Researcher: The target is a DUF4333 domain-containing protein from Actinomycetes.

Target sequence: MATFALSSCGDSTPTVKQADVEKEVSAQLEKQVGQAPDDISCPGDLKGEVGTKMRCTLTAGEDELGVSVNVTSVDGDNVKFDIQVDQEPS

Starting binder: SPEGVEGYILFLMRYLERAMVKMDRYLREGGGSREEKERILATIEELARVLTEWFAENPDMARKHRETIERLRRMYEVVAKAAREALGA

The two are predicted to dock like this:
């Protein structure tokens, strides 16, 4: 009796590890503004598909701000995303 | 883009204002160690520099927020000068 394994290969879509998303969001803010926030906290790994969205939290002093992350391009393992910081504290 | 980081800029403006209010209160009413006041002044100076440079590069945003920028500039001129005189900086 032959058993067929119907498992496909894993999803080839790249992911950006949580720590790397957090680091890159912080780096983009520092580059664009000239000041890194105290902390960026994201909820998990970022799926590398154009249009993927994630909500992270920026901490600075005693305040928290929402940060929207949106994947804009994927080229192999290179995932690029834009950020939008909320204009009102969360 | 400037629109994408505008919320962070608004936060930094509030942070600068709160730091200046705290320093002004310390200078008028007493309180805070010399070390704490030196840290607050350093924060005020750094935030003022960062915001000045960003708005110089983003004139449409400077126009959009002109009233807040002018209020912060007036406060900075008074508070930073008073703080430097008090701390011998």
């Amino acid at each position: 009796m032959a058993t067929f394994a119907l498992s496909s290969c894993g999803d080839s879509t790249p992911t950006v590890k949580q720590a790397d998303v957090e680091k890159e969001v912080s780096a983009q803010l520092e580059k664009q503004v000239g000041q890194a926030p105290d902390d960026i906290s994201c909820p998990g790994d970022l799926k590398g598909e154009v249009g993927t969205k994630m909500r992270c939290t920026l901490t600075a002093g005693e305040d928290e701000l929402g940060v929207s992350v949106n994947v804009t391009s994927v080229d192999g393992d290179n995932v690029k995303f834009d950020i939008q910081v909320d204009q009102e504290p969360s | 883009s400037p629109e994408g980081v505008e919320g962070y800029i608004l936060f930094l403006m509030r942070y600068l204002e709160r730091a200046m209010v705290k320093m002004d209160r310390y200078l008028r009413e007493g309180g805070g160690s010399r070390e704490e006041k030196e840290r607050i002044l350093a924060t005020i100076e750094e935030l003022a520099r960062v915001l000045t440079e960003w708005f110089a590069e983003n004139p449409d945003m400077a126009r959009k927020h002109r009233e807040t920028i002018e209020r912060l500039r007036r406060m900075y001129e008074v508070v930073a000068k008073a703080a430097r005189e008090a701390l011998g900086a």

Modeller: All structures and binding effects here are computed by a model, not measured.

Researcher: The first trial is Glu46Arg, in the binder's second helix, where the glutamate only grazes target Gln35. What happens?

Modeller: The predicted effect is positive, and this variant becomes the reference, the design that later replacements build on and are compared with. Arg46 hydrogen-bonds to Gln35, probably helped by its reach and its donor groups.

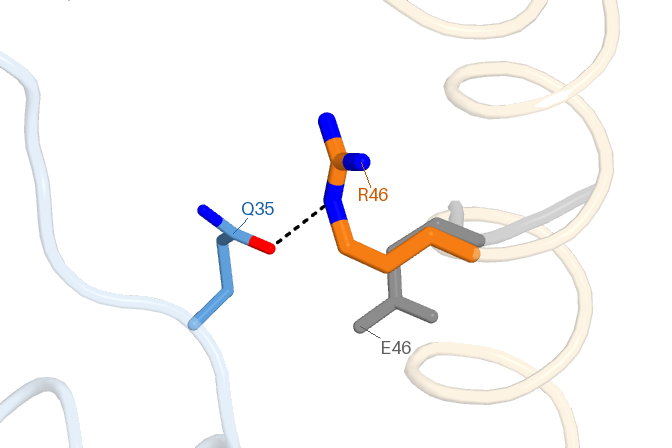
Glu46Arg beside target Gln35, with the old side chain gray, the new one orange and the target blue. Only one of the repeated predictions is pictured each time, with dashes for its possible hydrogen bonds; the text goes by what most predictions agree on, which may be fewer bonds.

Researcher: What about Tyr8Glu with Arg18Lys, in the first helix? Tyr8 lies against target Leu29, Val33, Gln35, Pro37, Leu58 and Val85, and hydrogen-bonds to the backbone of Gln35 and Ala36. Arg18 forms a salt bridge with target Asp63.

Modeller: This is a far poorer predicted binder, with no reliable placement on the target. Putting a charge into a largely hydrophobic pocket is the likely cause, though the two replacements are not separated.

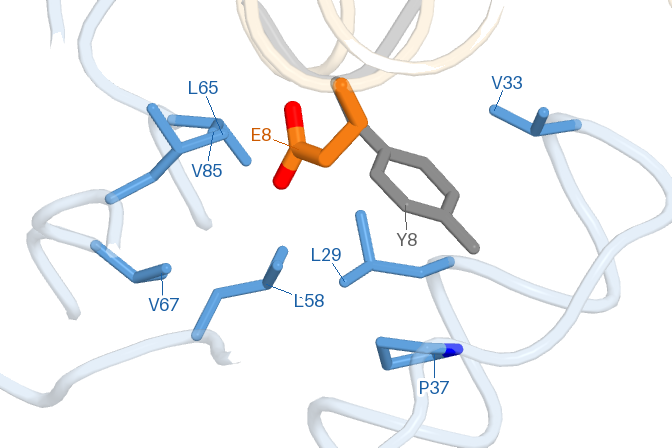
Tyr8Glu, overlaid on the earlier pose, among target Leu29, Val33, Pro37, Leu58 and Val85.

Researcher: And Ile9Met with Leu12Arg? In the reference, Ile9 rests on target Val33 and Leu12 on target Gln35.

Modeller: The pair is predicted to be strongly deleterious. The binding geometry is uncertain, so contacts cannot show which replacement is responsible.

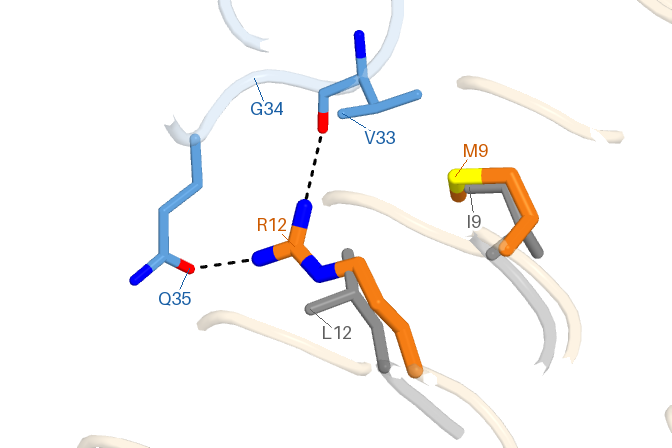
Leu12Arg and Ile9Met near target Val33, Gly34 and Gln35.

Researcher: Next come Gly4Ala and Leu10Val. Gly4 shares a backbone hydrogen bond with target Val85, in a strand, and Leu10 touches target Gln87.

Modeller: The predicted effect is neutral, so the reference stays. Ala4 keeps the backbone bond, suggesting that a methyl group fits. Val10 has no steady contact, and binder Glu3 loses its backbone bond to target Gln84, at no apparent net cost.

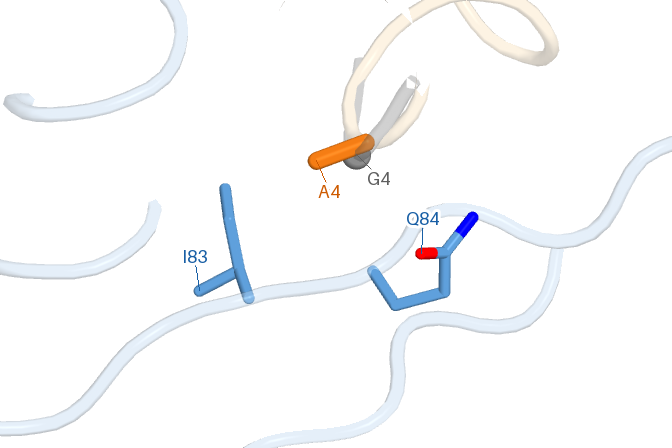
Gly4Ala beside target Ile83 and Gln84.

Researcher: How about Tyr8Phe with Arg14Leu? Tyr8 uses both its ring and its hydroxyl in the pocket, while Arg14 just brushes target Leu65, Gln87 and Pro89.

Modeller: By the model, binding is about as likely as before, and neither is kept. Phe8 retains the packing without the hydrogen bonds, and Leu14 makes no lasting contact. The ring seems to matter more than the hydroxyl.

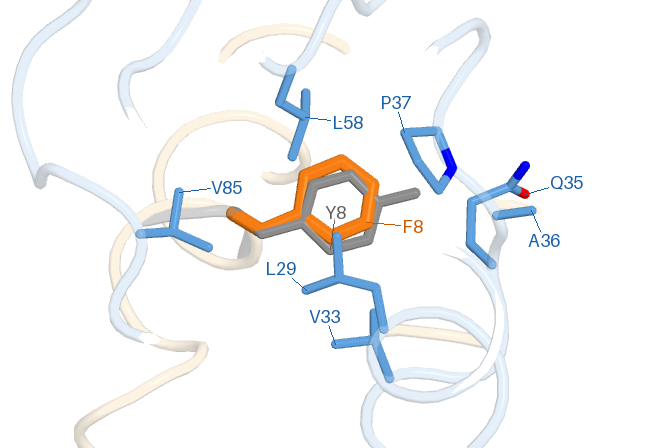
Tyr8Phe among target Leu29, Val33, Gln35, Ala36, Pro37, Leu58 and Val85.

Researcher: What does Arg46His do, given the arginine's hydrogen bond to target Gln35?

Modeller: It is predicted to be neutral, and Arg46 stays. Histidine also bonds to Gln35, so arginine's length appears unnecessary.

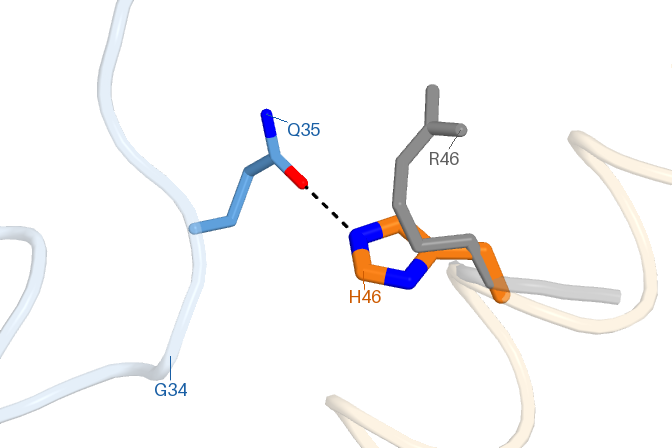
Arg46His near target Gly34 and Gln35.

Researcher: Now Gly7Ser, in the first helix. The glycine has only faint contact with target Leu65, Val85, Asp86 and Gln87.

Modeller: The predicted effect is strongly negative. Ser7 presses on Val85, and binder Phe11 and Tyr15 gain contacts. However, binder Ser1 and Glu3 lose their backbone bonds to target Gln32 and Gln84, and binder Val5 leaves target Leu29. Even a small side chain may shift the helix out of place.

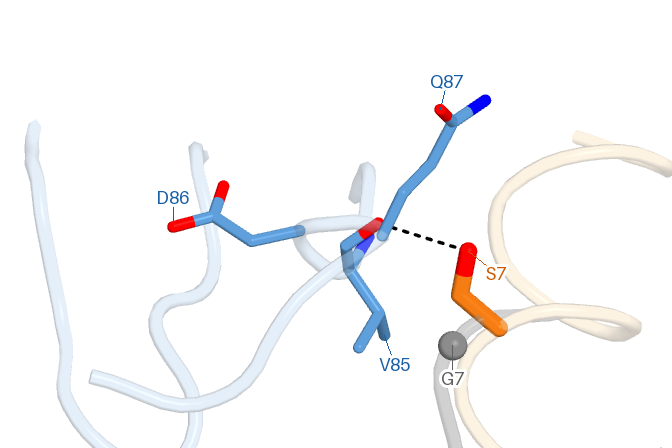
Gly7Ser beside target Val85, Asp86 and Gln87.

Researcher: And Gly7Lys, at that same lightly touching position?

Modeller: The model makes this variant much less likely to bind. Lys7 lies along target Val85, Asp86 and Gln87, but the backbone bonds of binder Ser1, Glu3 and Gly4 all disappear. The added bulk probably pries the start of the helix away.

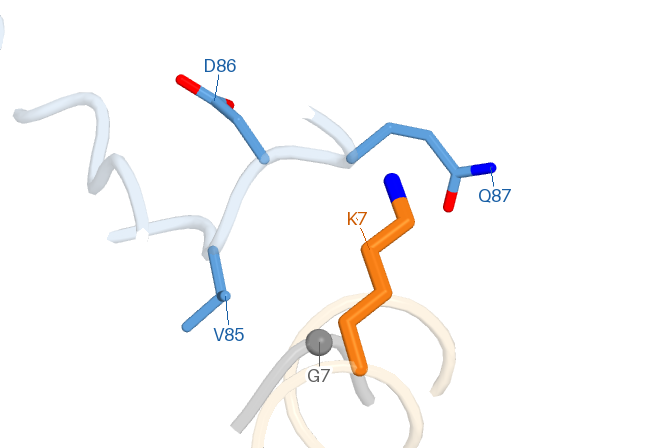
Gly7Lys beside target Val85, Asp86 and Gln87.

Researcher: Suppose Tyr8Glu comes with Ile9Val, changing the ring in the pocket and its neighbor on target Val33.

Modeller: That gives a much poorer predicted binder, with no dependable bound arrangement. Both variants containing Glu8 behave this way, which points to the exchange of a ring for a carboxylate, without isolating it.

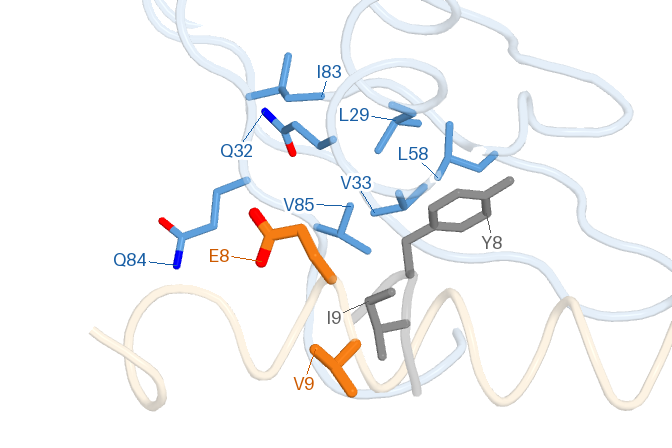
Tyr8Glu and Ile9Val with target residues including Leu29, Val33, Leu58 and Val85.

Researcher: What about Ile9Val with Phe11Tyr? Ile9 touches target Val33, and Phe11 sits against target Ala60, Asp63 and Leu65.

Modeller: Together they are predicted to be beneficial, and both enter the reference. Val9 still reaches Val33, while Tyr11 keeps the ring's contacts and adds a hydrogen bond to the Ala60 backbone. That bond may help, but the credit belongs to the pair.

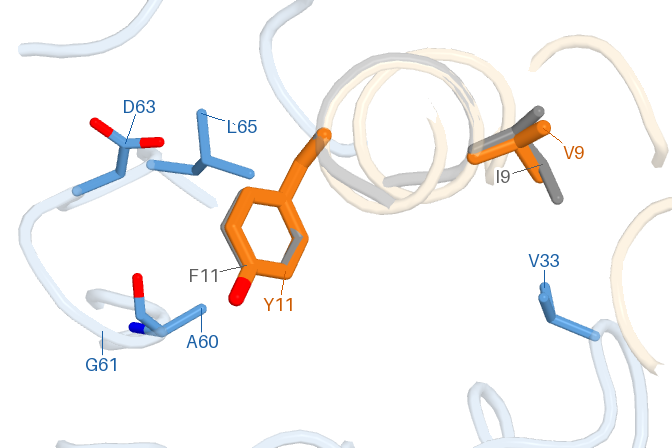
Phe11Tyr and Ile9Val near target Val33, Ala60, Gly61, Asp63 and Leu65.

Researcher: Next is Trp54Asp, in the second helix. The tryptophan covers target Val33 and hydrogen-bonds to the backbone of target Gln32.

Modeller: It is predicted to be highly deleterious. Asp54 hardly reaches target Val33 and Gly34. Binder Tyr11 gains a hydrogen bond to target Asp63, but binder Ser1, Glu3 and Tyr8 each lose one. A short, charged side chain presumably cannot replace the ring's nonpolar cover.

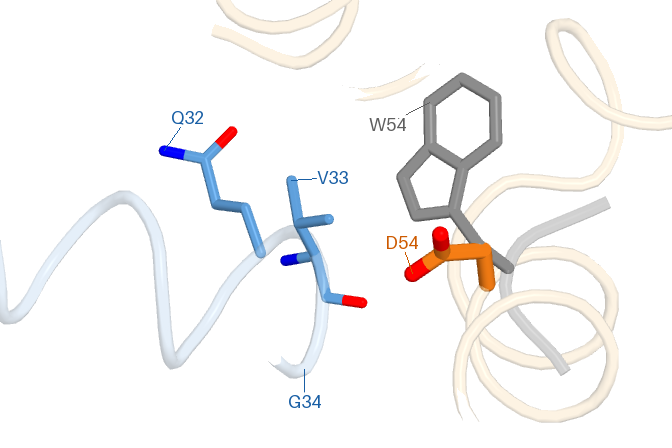
Trp54Asp near target Gln32, Val33 and Gly34.

Researcher: How do Gly7Asn and Arg18Ala fare? Gly7 skims target Val85 through Gln87, and Arg18 pairs with target Asp63.

Modeller: Binding is far less likely, by the model. Asn7 hydrogen-bonds to the backbone of target Val85 and Asp86, Ala18 loses the salt bridge, and binder Glu3, Val5 and Glu6 each lose an interaction. This resembles the earlier crowding at position 7, although Ala18 may contribute.

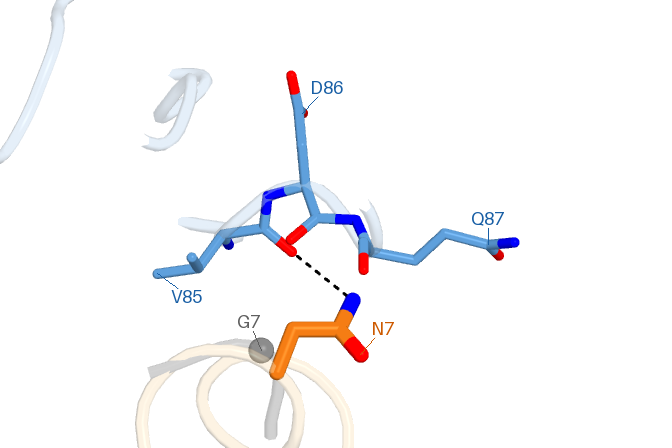
Gly7Asn beside target Val85, Asp86 and Gln87.

Researcher: And Gly7Ser alone, facing that same stretch, now that the reference carries Val9 and Tyr11?

Modeller: Again the predicted effect is strongly negative. Ser7 bonds to the backbone of target Asp86, but binder Glu3 and Glu6 lose hydrogen bonds and Val5 leaves target Leu29. A new local bond apparently cannot pay for disturbing the neighbors.

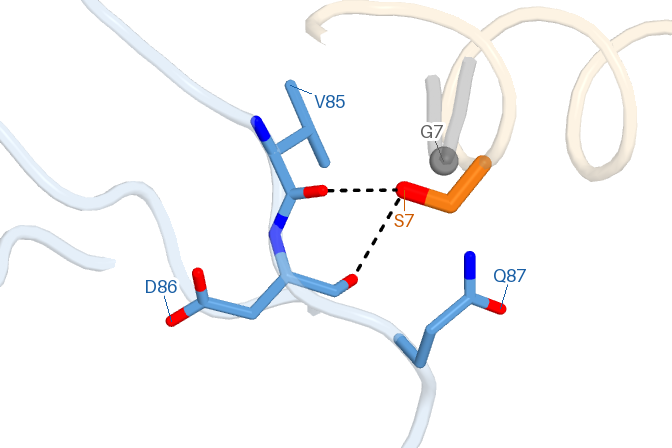
Gly7Ser in this reference, beside target Val85, Asp86 and Gln87.

Researcher: What of Glu3Ser with Arg46Asn? Glu3 has a backbone bond to target Gln84, and Arg46 bonds to target Gln35.

Modeller: The pair is predicted to be neutral and is not carried forward. Both bonds survive, plausibly because one relies on the backbone and the other can be made by several polar side chains.

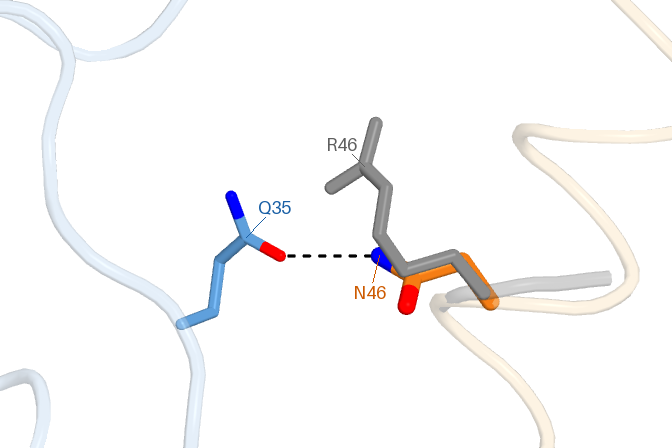
Arg46Asn beside target Gln35.

Researcher: Then Gly4Ala with Arg18Asn? The old residues provide the backbone bond to target Val85 and the salt bridge to target Asp63.

Modeller: It is about as good a predicted binder, so the reference stands. Ala4 keeps its bond and touches target Gln84. Asn18 has no stable contact, which suggests that the salt bridge is dispensable here.

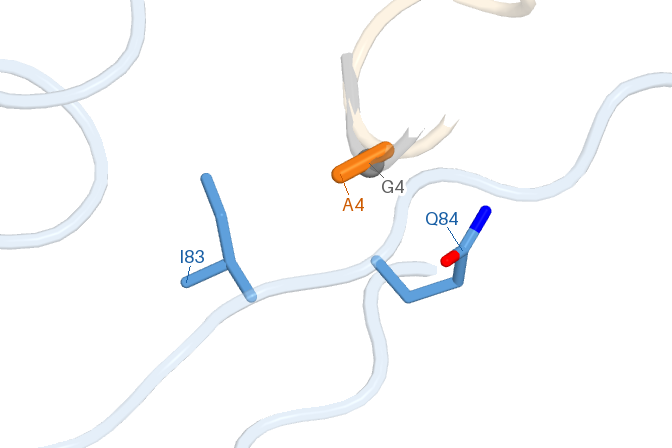
Gly4Ala near target Ile83 and Gln84.

Researcher: How about Leu10Ile and Trp54Phe? Leu10 meets target Gln87, while Trp54 covers target Val33 and bonds to the Gln32 backbone.

Modeller: The predicted effect is negligible, and neither is adopted. Ile10 still meets Gln87, and Phe54 rests against Gln32 and Val33 without the hydrogen bond. Set beside Trp54Asp, this suggests that nonpolar packing is the position's main job.

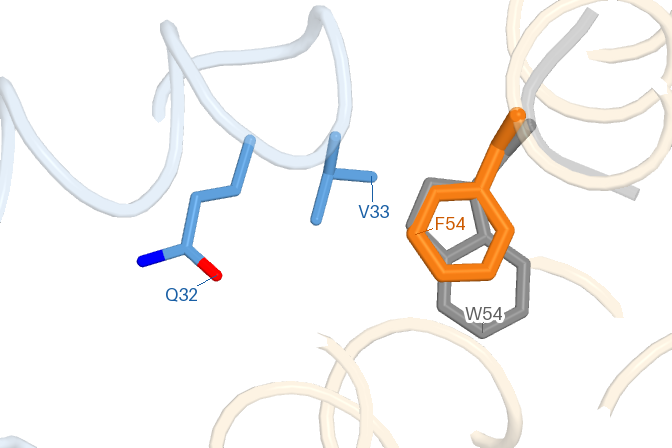
Trp54Phe beside target Gln32 and Val33.

Researcher: And Glu3Phe with Tyr11Ala? Glu3 makes the backbone bond to target Gln84. Tyr11 lies against target Ala60, Asp63 and Leu65 and bonds to the Ala60 backbone.

Modeller: This is a better predicted binder, and it becomes the reference. Phe3 keeps the backbone bond, while Ala11 touches only Leu65. Binder Tyr15 now meets target Ala60 and Gly61, and binder Arg18 reaches target Glu62, although binder Ser1, Tyr8 and Leu10 each lose a contact. A smaller residue 11 may let the helix settle against that loop, but the contacts do not clearly explain the gain, and neither replacement is isolated.

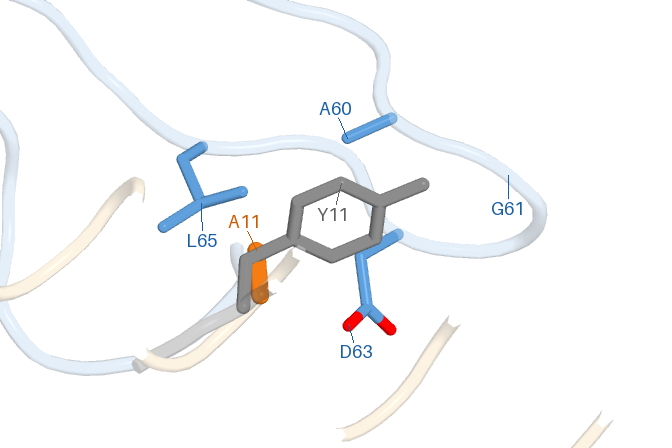
Tyr11Ala near target Ala60, Gly61, Asp63 and Leu65.

Researcher: Which design comes out best overall?

Modeller: This latest reference, a far better predicted binder than the start. It carries Glu3Phe, Ile9Val, Phe11Ala and Glu46Arg.

Final sequence: SPFGVEGYVLALMRYLERAMVKMDRYLREGGGSREEKERILATIERLARVLTEWFAENPDMARKHRETIERLRRMYEVVAKAAREALGA

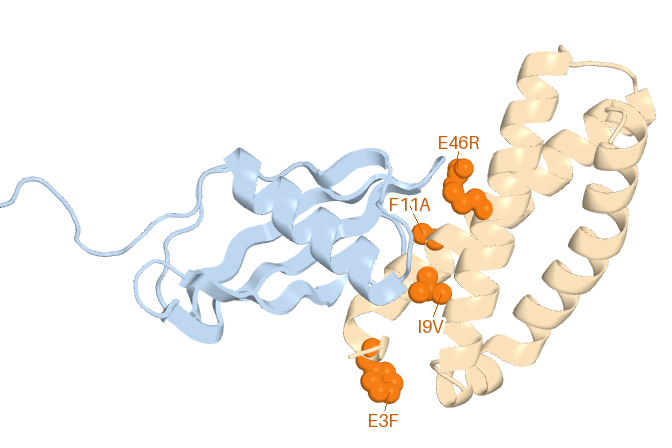
The final complex, with the target pale blue, the binder pale orange and the side chains that differ from the start as orange spheres.

Researcher: So what does this target want from a binder?

Modeller: The predictions favor an aromatic ring at binder position 8, in the pocket around target Leu29, Leu58 and Val85, and another at 54, over target Val33. Phenylalanine appears adequate at either, with binder Val5 and Val9 adding nonpolar contact nearby. They also favor glycine at 7, which seems to let binder residues 3 and 4 make backbone bonds to target Gln84 and Val85. Position 4 accepts glycine or alanine.

Binder position 46 suits a hydrogen-bond partner for target Gln35, whether arginine, histidine or asparagine. Position 11 need not be aromatic, at least alongside Phe3. Binder Arg14, Tyr15 and Arg18 engage target Ala60 through Asp63 in the final design, though each arginine appears replaceable in earlier ones.

The main things to avoid, by these predictions, are a side chain at 7 and an acidic residue at 8 or 54, along with the combination of Met9 and Arg12.